Editing a minibinder against a Citrobacter fimbrial chaperone

The target, a fimbrial biogenesis chaperone from Citrobacter braakii, possibly just one domain: QSHRALSEHKTLSISWSHYQPYDAYKSLQYKYSNNKLDIYNPSAYHVVFAGIALGKTDLTSKIDYIAPGEHKQIEVPASAGKTVQWAAINDYGGATKTETRTLQ

The starting binder, 88 residues long: MARERYGPYQRTPEENKAFADAYLELRRLARENGEEAVISVFAGFFSYLLRARDEGDEEFFDVVREEAEAYAERTGAEPFAELILERV

Predicted starting complex, target first:
């Protein structure tokens, strides 16, 4: 029954490339001091992390999402490095491209 | 602001929050059941359910619901389908 209509709608086969990644995650701001990575979301949207790392230290288990206007801080030792890499979950459950930012 | 309403991709902050909250619950459930591979599939189903509901497209809503239930049955992931259907 439902299979016939589904193939026409392509629900499972709907290419997630039809959905533009929401770009709010690119606006995230990072500062590091005193063994804390501060993450700030200046956008009007919640950003769900697909992954985040500082240097080689994977921080993905330390944060789920960051709300509009929210600051979140993660304890990370200084030895982790200066490069943040992160990706978000787009509106349809896929991961965005990974962004890279080198901290000052 | 008006730019956000007319940008290349328009989802309201409220719809965005609903999706974010559902995604976190899917992630929690996946961690508890060891089935992380299905999170993105059910997040996709949820997005289409929200959109179909908001657009009043009852036929598409039913198609997506039935596919989510069928996928859950095929993969043994029924709690994930239940989770998204409760929240829409």

The site is mostly loops, including target Tyr45 to Phe49, Asp64 and Tyr65, and Ile89 to Gly93. The binder's second helix lies across them, helped by the preceding loop and the third helix. Every structure and outcome here is computed, not measured.

Each step edits the binder and is compared with the current lead, initially the starting design.

Q: What do Tyr6→Arg and Pro8→Ser do?

A: Predicted affinity is about the same, so the starting design stays. Position 6, in the first helix, holds no lasting contact either way. The binder shifts, bringing loop residues Ser8 and Gln10 against target Tyr19 and Tyr22, respectively, without evident benefit.

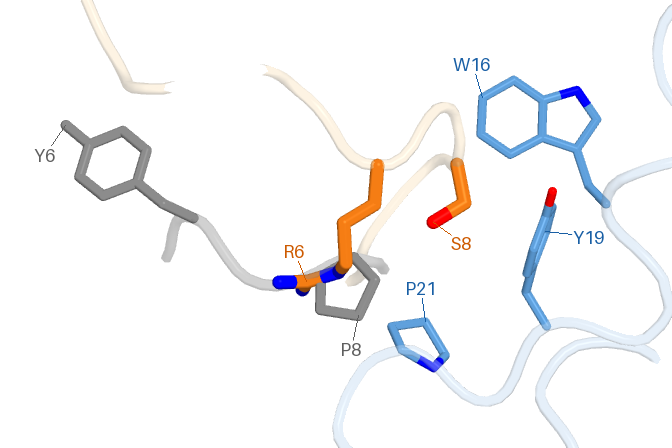
Pro8→Ser and Tyr6→Arg near target Trp16, Tyr19 and Pro21, with old side chains gray (overlaid on the new pose), new ones orange and target residues blue. Dashes in these pictures mark polar contacts in a single prediction; the text counts only contacts that most of the models share.

Q: How about Ser47→Leu with Phe60→Tyr?

A: Predicted binding is weaker. Ser47, in the third helix, hydrogen-bonds to the backbone of target Asp91 and rests against Tyr92. Leucine has no hydroxyl and merely leans on Asp91, a plausible cost. Binder Phe19 also loses Asp91, while position 60 stays off the target.

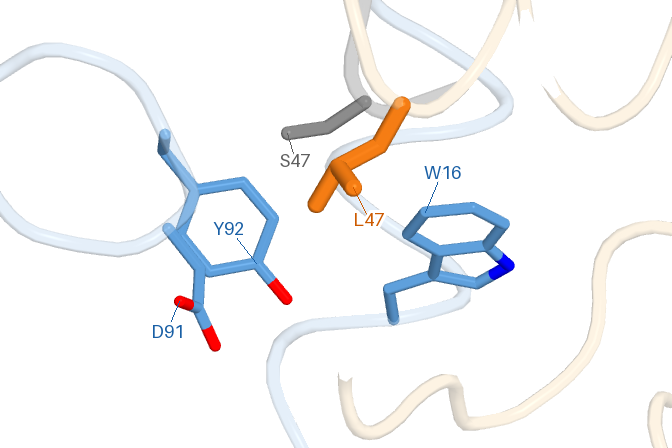
Ser47→Leu beside target Trp16, Asp91 and Tyr92.

Q: What comes of Gly44→Leu, Val63→Glu and Glu66→Arg?

A: The variant outperforms in silico and becomes the current lead. Gly44, in the third helix, only grazes target Trp16 and Tyr92, whereas leucine nestles against both rings. The fourth-helix edits give up contact with target Ala5 and a brush with Ser2. Added hydrophobic packing may explain the gain, though no edit is tested alone.

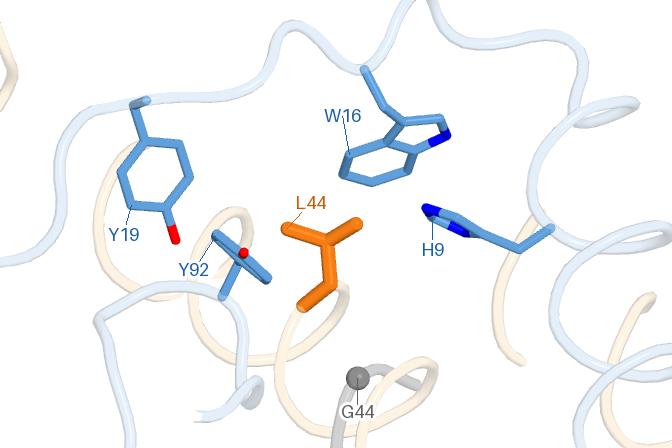
Gly44→Leu among target His9, Trp16, Tyr19 and Tyr92.

Q: How do Asn16→Ser and Glu63→Trp fare?

A: Predicted affinity is far lower. Asn16, in the second helix, lies against target Tyr45 and His46 and hydrogen-bonds to the His46 backbone. The shorter serine keeps that bond but loses the His46 packing, perhaps loosening the fit. Binder Phe19 slips off target Asp91, and Trp63 finds no partner.

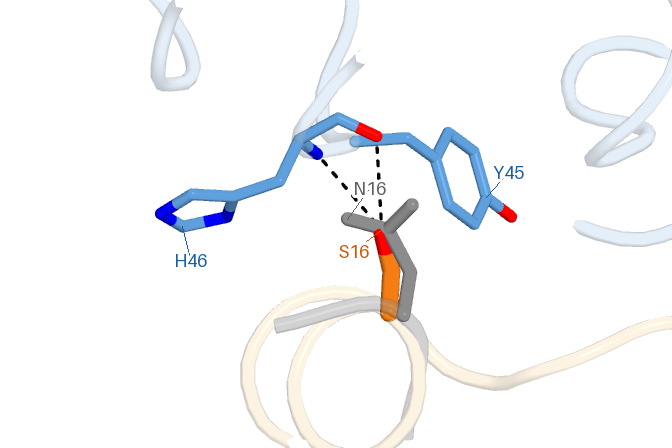
Asn16→Ser by target Tyr45 and His46, with the old binder overlaid on the new pose.

Q: What about Arg11→Ile, Leu24→Lys and Ser40→Arg?

A: Together they are predicted to be very harmful. Loop residue Arg11 forms a salt bridge with target Asp91 and a hydrogen bond to its backbone; isoleucine can only rest against it, a likely cost. Lys24 retains leucine's contacts with target Asp64 and Tyr65, and position 40 stays marginal. New hydrogen bonds from binder Asn16 do not compensate.

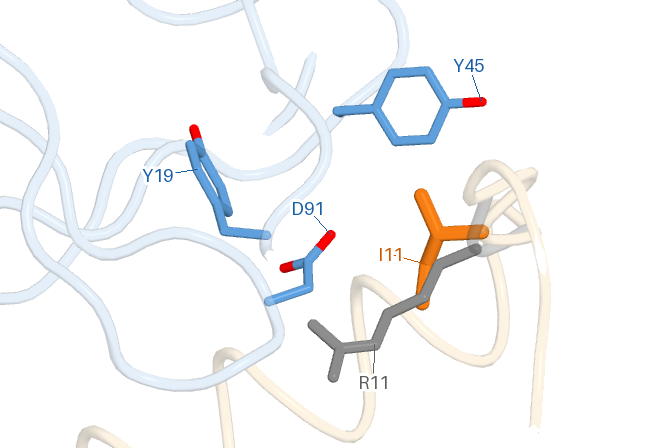
Arg11→Ile near target Tyr19, Tyr45 and Asp91.

Q: Where do Arg11→Ala, Lys17→Phe and Glu63→Ile lead?

A: The design underperforms badly in silico, with no reliable placement on the target. Alanine cannot supply arginine's charge for target Asp91, which fits the previous step. However, Lys17, which lies against target His46, changes too, as does the noncontacting Glu63.

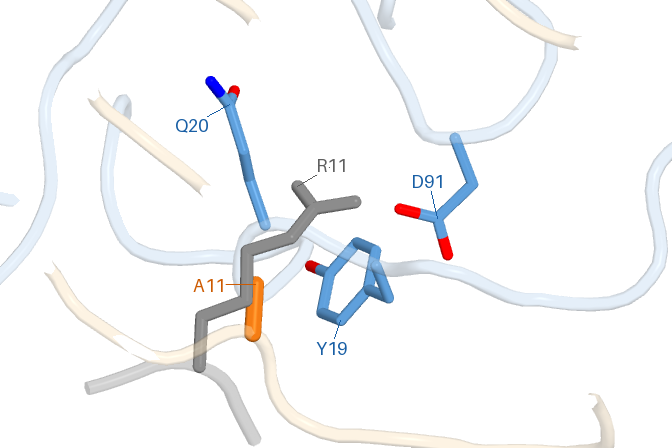
Arg11→Ala near target Tyr19, Gln20 and Asp91.

Q: What follows from Phe19→Leu, Glu63→Arg and Glu67→Ala?

A: Predicted binding is much weaker, and the complex cannot be modelled with confidence. Only Phe19 has steady contacts in the current lead, with target Ile89 and Asp91. Leucine may cover that surface less well than a flat ring, though the fourth-helix charge changes could also matter.

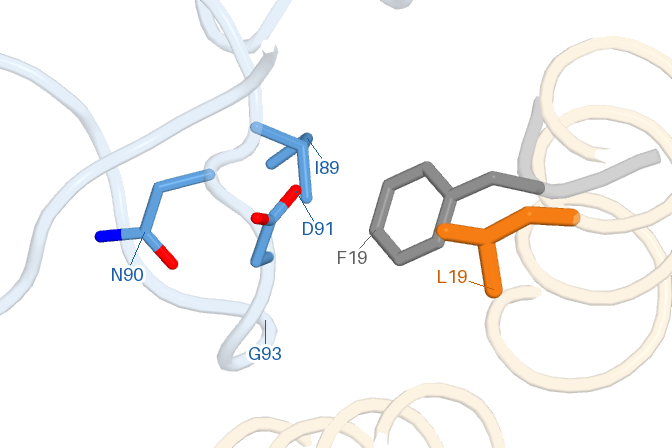
Phe19→Leu beside target Ile89, Asn90, Asp91 and Gly93.

Q: What is the effect of Gln10→Pro and Asp21→Gly?

A: Predicted affinity is higher, and both edits carry forward. Pro10 skims target Asp91, where glutamine had no firm contact, and binder Pro8 now meets target Tyr92. Gly21 gives up a hydrogen bond to target Tyr65, which binder Ala20 also leaves. Proline may stiffen the loop usefully, but the contacts alone do not explain the gain.

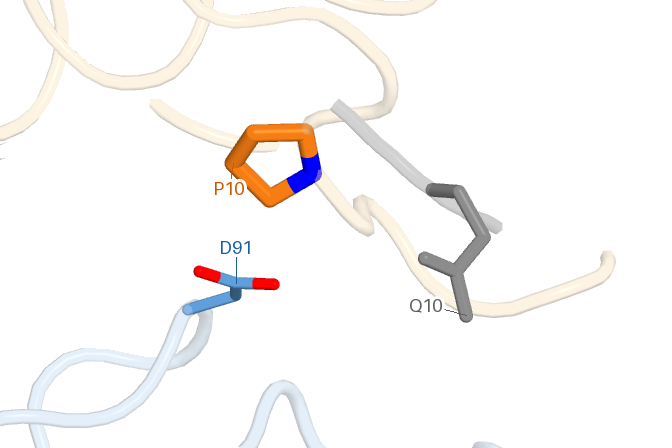
Gln10→Pro near target Asp91, with the old binder overlaid on the new pose.

Q: How do Asn16→Ser, Tyr23→Phe and Leu44→Phe perform?

A: They underperform by a wide margin in silico. Ser16 again loses packing with target His46. Phe23, in the second helix, keeps tyrosine's contacts with target Val48, Ile89 and Gly93. The bulkier Phe44 meets target Trp16 instead of Tyr92, and binder Pro8 and Leu24 lose Tyr92 and Val48, respectively. Several losses may be adding up.

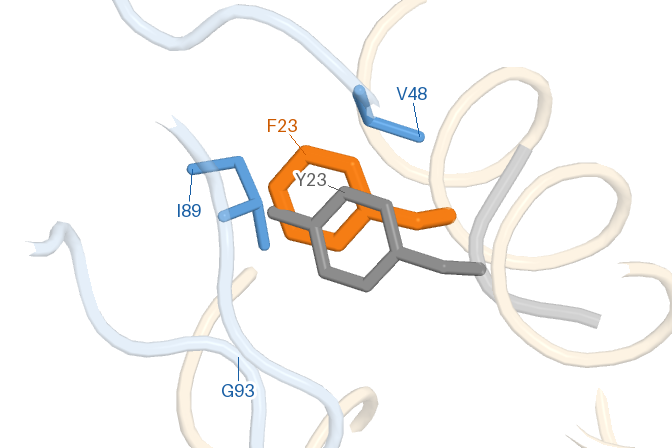
Tyr23→Phe against target Val48, Ile89 and Gly93.

Q: And Asn16→His with Lys17→Ser?

A: Predicted binding is weaker. Histidine preserves asparagine's contacts, backbone hydrogen bond included, and also reaches target Tyr22. Ser17 hardly reaches target His46, so losing the long lysine side chain may be the cost, although histidine could also fit less well.

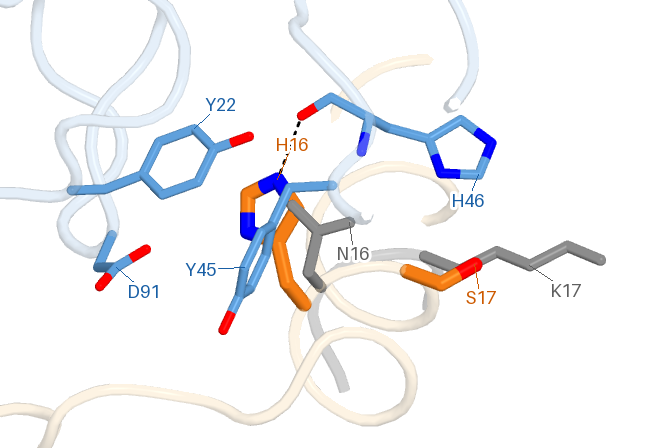
Asn16→His and Lys17→Ser near target Tyr22, Tyr45, His46 and Asp91.

Q: What happens with Asn16→Leu and Tyr71→Lys?

A: Predicted affinity falls sharply, and no dependable complex emerges. Leucine is close to asparagine in size, but its side chain cannot hydrogen-bond to the target His46 backbone. Tyr71 has no steady target contact to lose, though replacing it might disturb the binder's fold.

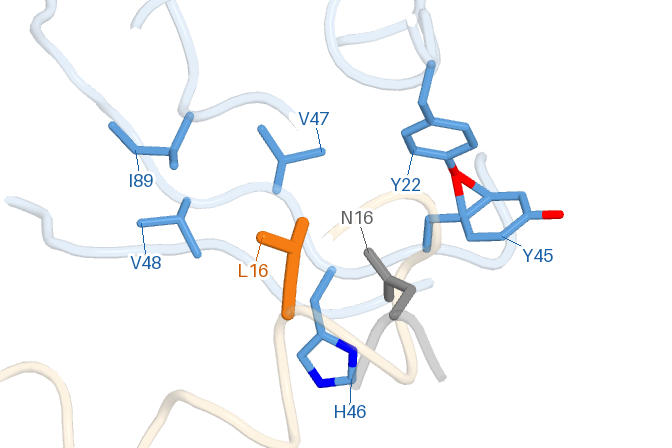
Asn16→Leu overlaid on the earlier pose, near target Tyr45, His46 and Val48.

Q: What do Pro13→Arg, Asn16→Met and Phe19→Leu bring?

A: The trio is predicted to be very harmful, leaving the binder's placement uncertain. All three are second-helix contacts: Pro13 with target Tyr45, Asn16 with Tyr45 and His46, and Phe19 with Ile89 and Asp91. Losing two rings and an amide together leaves no single culprit.

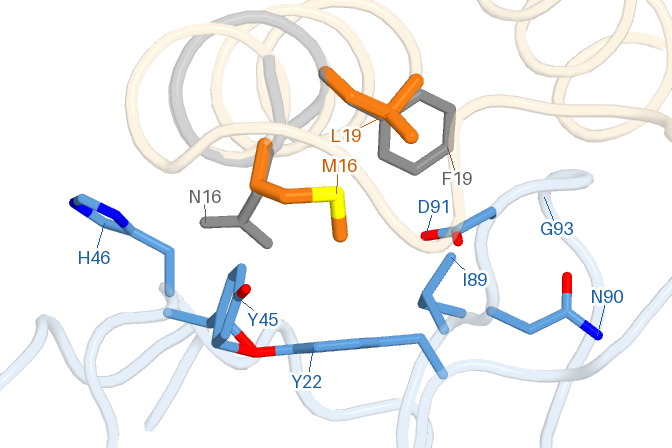
Phe19→Leu and Asn16→Met overlaid on the earlier pose, near target Tyr45, His46, Ile89 and Asp91.

Q: How does the binder take Arg27→Phe and Glu67→Gln?

A: It underperforms severely in silico, with no trustworthy binding arrangement. Arg27, further along the second helix, hydrogen-bonds to the backbone of target Phe49 and pairs with Asp64. Phenylalanine can do neither, making it a likelier cause than the mild edit at noncontacting position 67.

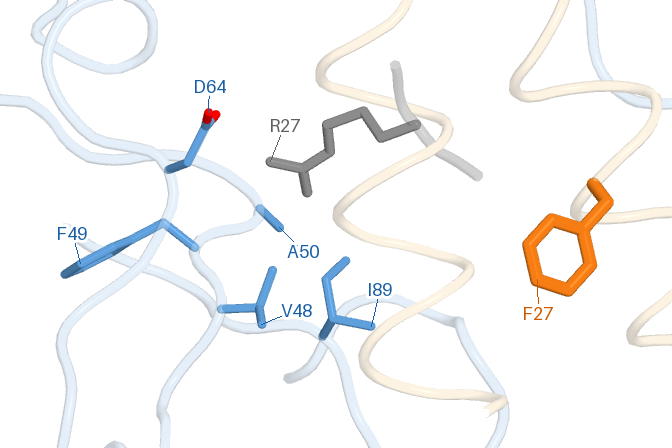
Arg27→Phe overlaid on the earlier pose, near target Val48, Phe49 and Asp64.

Q: What about Phe60→Ile and Glu67→Pro?

A: Predicted binding is far weaker. Neither original residue holds the target, and Pro67 actually gains contact with target Ala5. But proline tends to break helices, so a distorted fourth helix could explain why the binder moves and its Phe19 loses target Asp91.

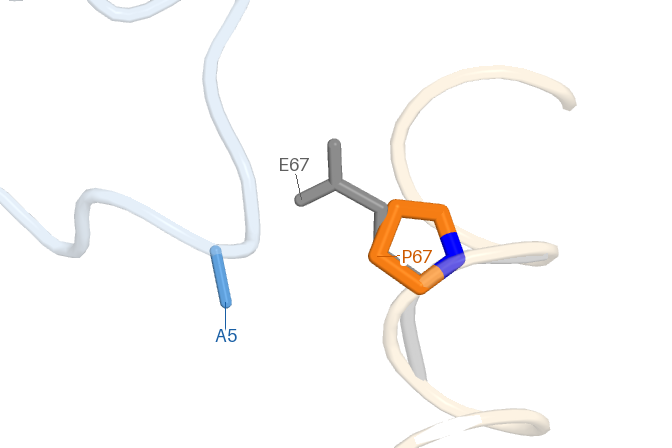
Glu67→Pro near target Ala5, with the old binder overlaid on the new pose.

Q: Where do Pro10→Tyr and Asn16→Thr leave the design?

A: Predicted affinity is much lower, and the modelled complex is unreliable. Tyrosine removes proline's constraint on the loop beside target Asp91. Threonine is polar but shorter than asparagine and branched near the backbone, so it may fit poorly at target His46.

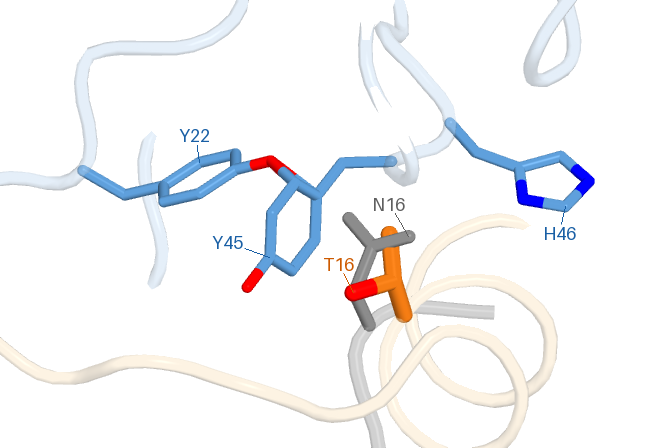
Asn16→Thr overlaid on the earlier pose, near target Tyr22, Tyr45 and His46.

Q: What do Tyr9→Phe and Glu63→Asp change?

A: They are predicted to be harmless, with no clear gain, so the current lead stays. Either ring at loop position 9 just brushes target Asp91, and neither acid at 63 engages the target. Both are conservative edits outside the main contacts.

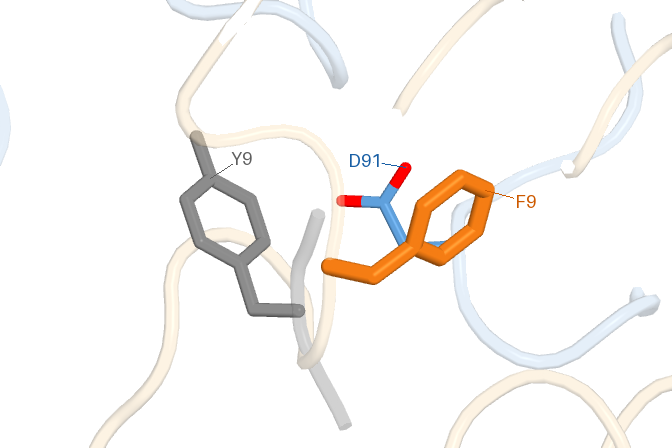
Tyr9→Phe near target Asp91, with the old binder overlaid on the new pose.

Q: How about Asn16→Trp with Tyr23→Lys?

A: This pair underperforms heavily in silico and yields no credible complex. Tryptophan may crowd asparagine's spot by target Tyr45 and His46, while lysine puts a charge where a ring covered the nonpolar target Val48, Ile89 and Gly93.

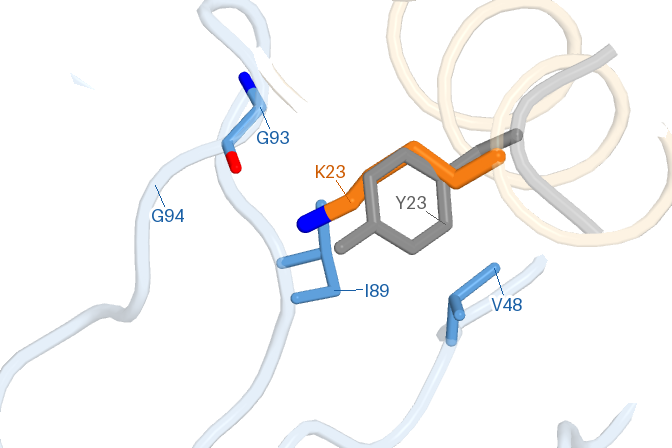
Tyr23→Lys overlaid on the earlier pose, near target Val48, Ile89, Gly93 and Gly94.

Q: What results from Tyr6→Val and Tyr23→Trp?

A: Predicted binding is much weaker. Trp23 keeps target Val48 and Ile89 but loses Gly93, and binder Arg27 loses its hydrogen bond to target Phe49, suggesting the larger ring disturbs its neighbor. Val6, newly grazing target Tyr92, could share the blame.

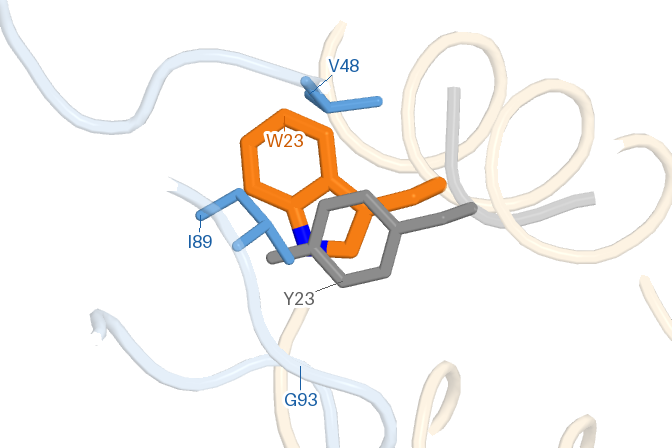
Tyr23→Trp against target Val48, Ile89 and Gly93.

Q: What do Pro8→Ser and Arg51→Ile do?

A: They are predicted to be helpful, and this becomes the current lead. Ser8 gives up proline's contact with target Tyr92, while Ile51, in the third helix, lightly touches that ring where arginine had no stable contact. A nonpolar neighbor may suit Tyr92, but these small changes do not clearly explain the gain.

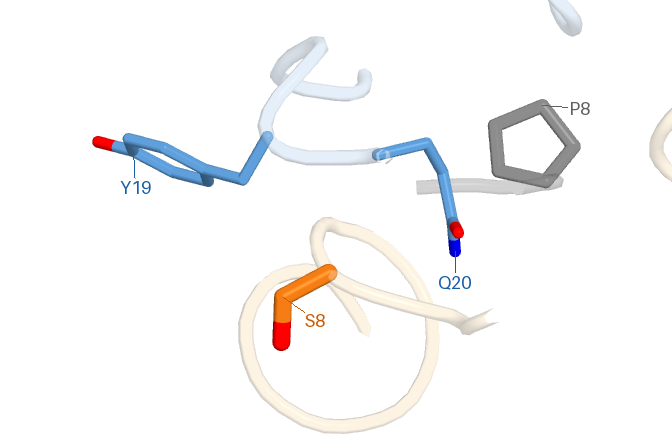
Pro8→Ser near target Tyr19 and Gln20, with the old binder overlaid on the new pose.

That design is the best overall, with far stronger predicted binding than the start. It carries Pro8→Ser, Gln10→Pro, Asp21→Gly, Gly44→Leu, Arg51→Ile, Val63→Glu and Glu66→Arg.

The final sequence: MARERYGSYPRTPEENKAFAGAYLELRRLARENGEEAVISVFALFFSYLLIARDEGDEEFFDEVRREAEAYAERTGAEPFAELILERV

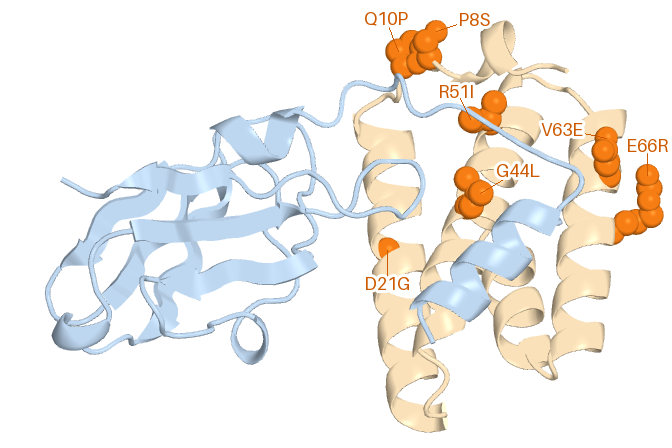
The whole final complex, target pale blue and binder pale orange, with side chains that differ from the start as orange spheres.

So what does this target want? Edits always come in groups, so single-position lessons are inferences. The predictions favor keeping the binder's polar anchors: Arg11 and Ser47 at target Asp91, Asn16 at the His46 backbone, and Arg27 at Phe49 and Asp64, an acid that binder Arg31 also pairs with in the final model.

Around those anchors, they favor well-fitted packing: binder Pro13 on target Tyr45, Lys17 along His46, Phe19 over Asp91 to Gly93, and Tyr23 and Leu24 near Val48. Leucine at binder position 44 appears to suit target Tyr92, alongside Tyr48 and Ser47, and proline may suit the loop at position 10.

The predictions disfavor nonpolar replacements for the anchors, every tested substitute for Asn16, a smaller side chain at 19, charge or extra bulk at 23, and proline within the fourth helix.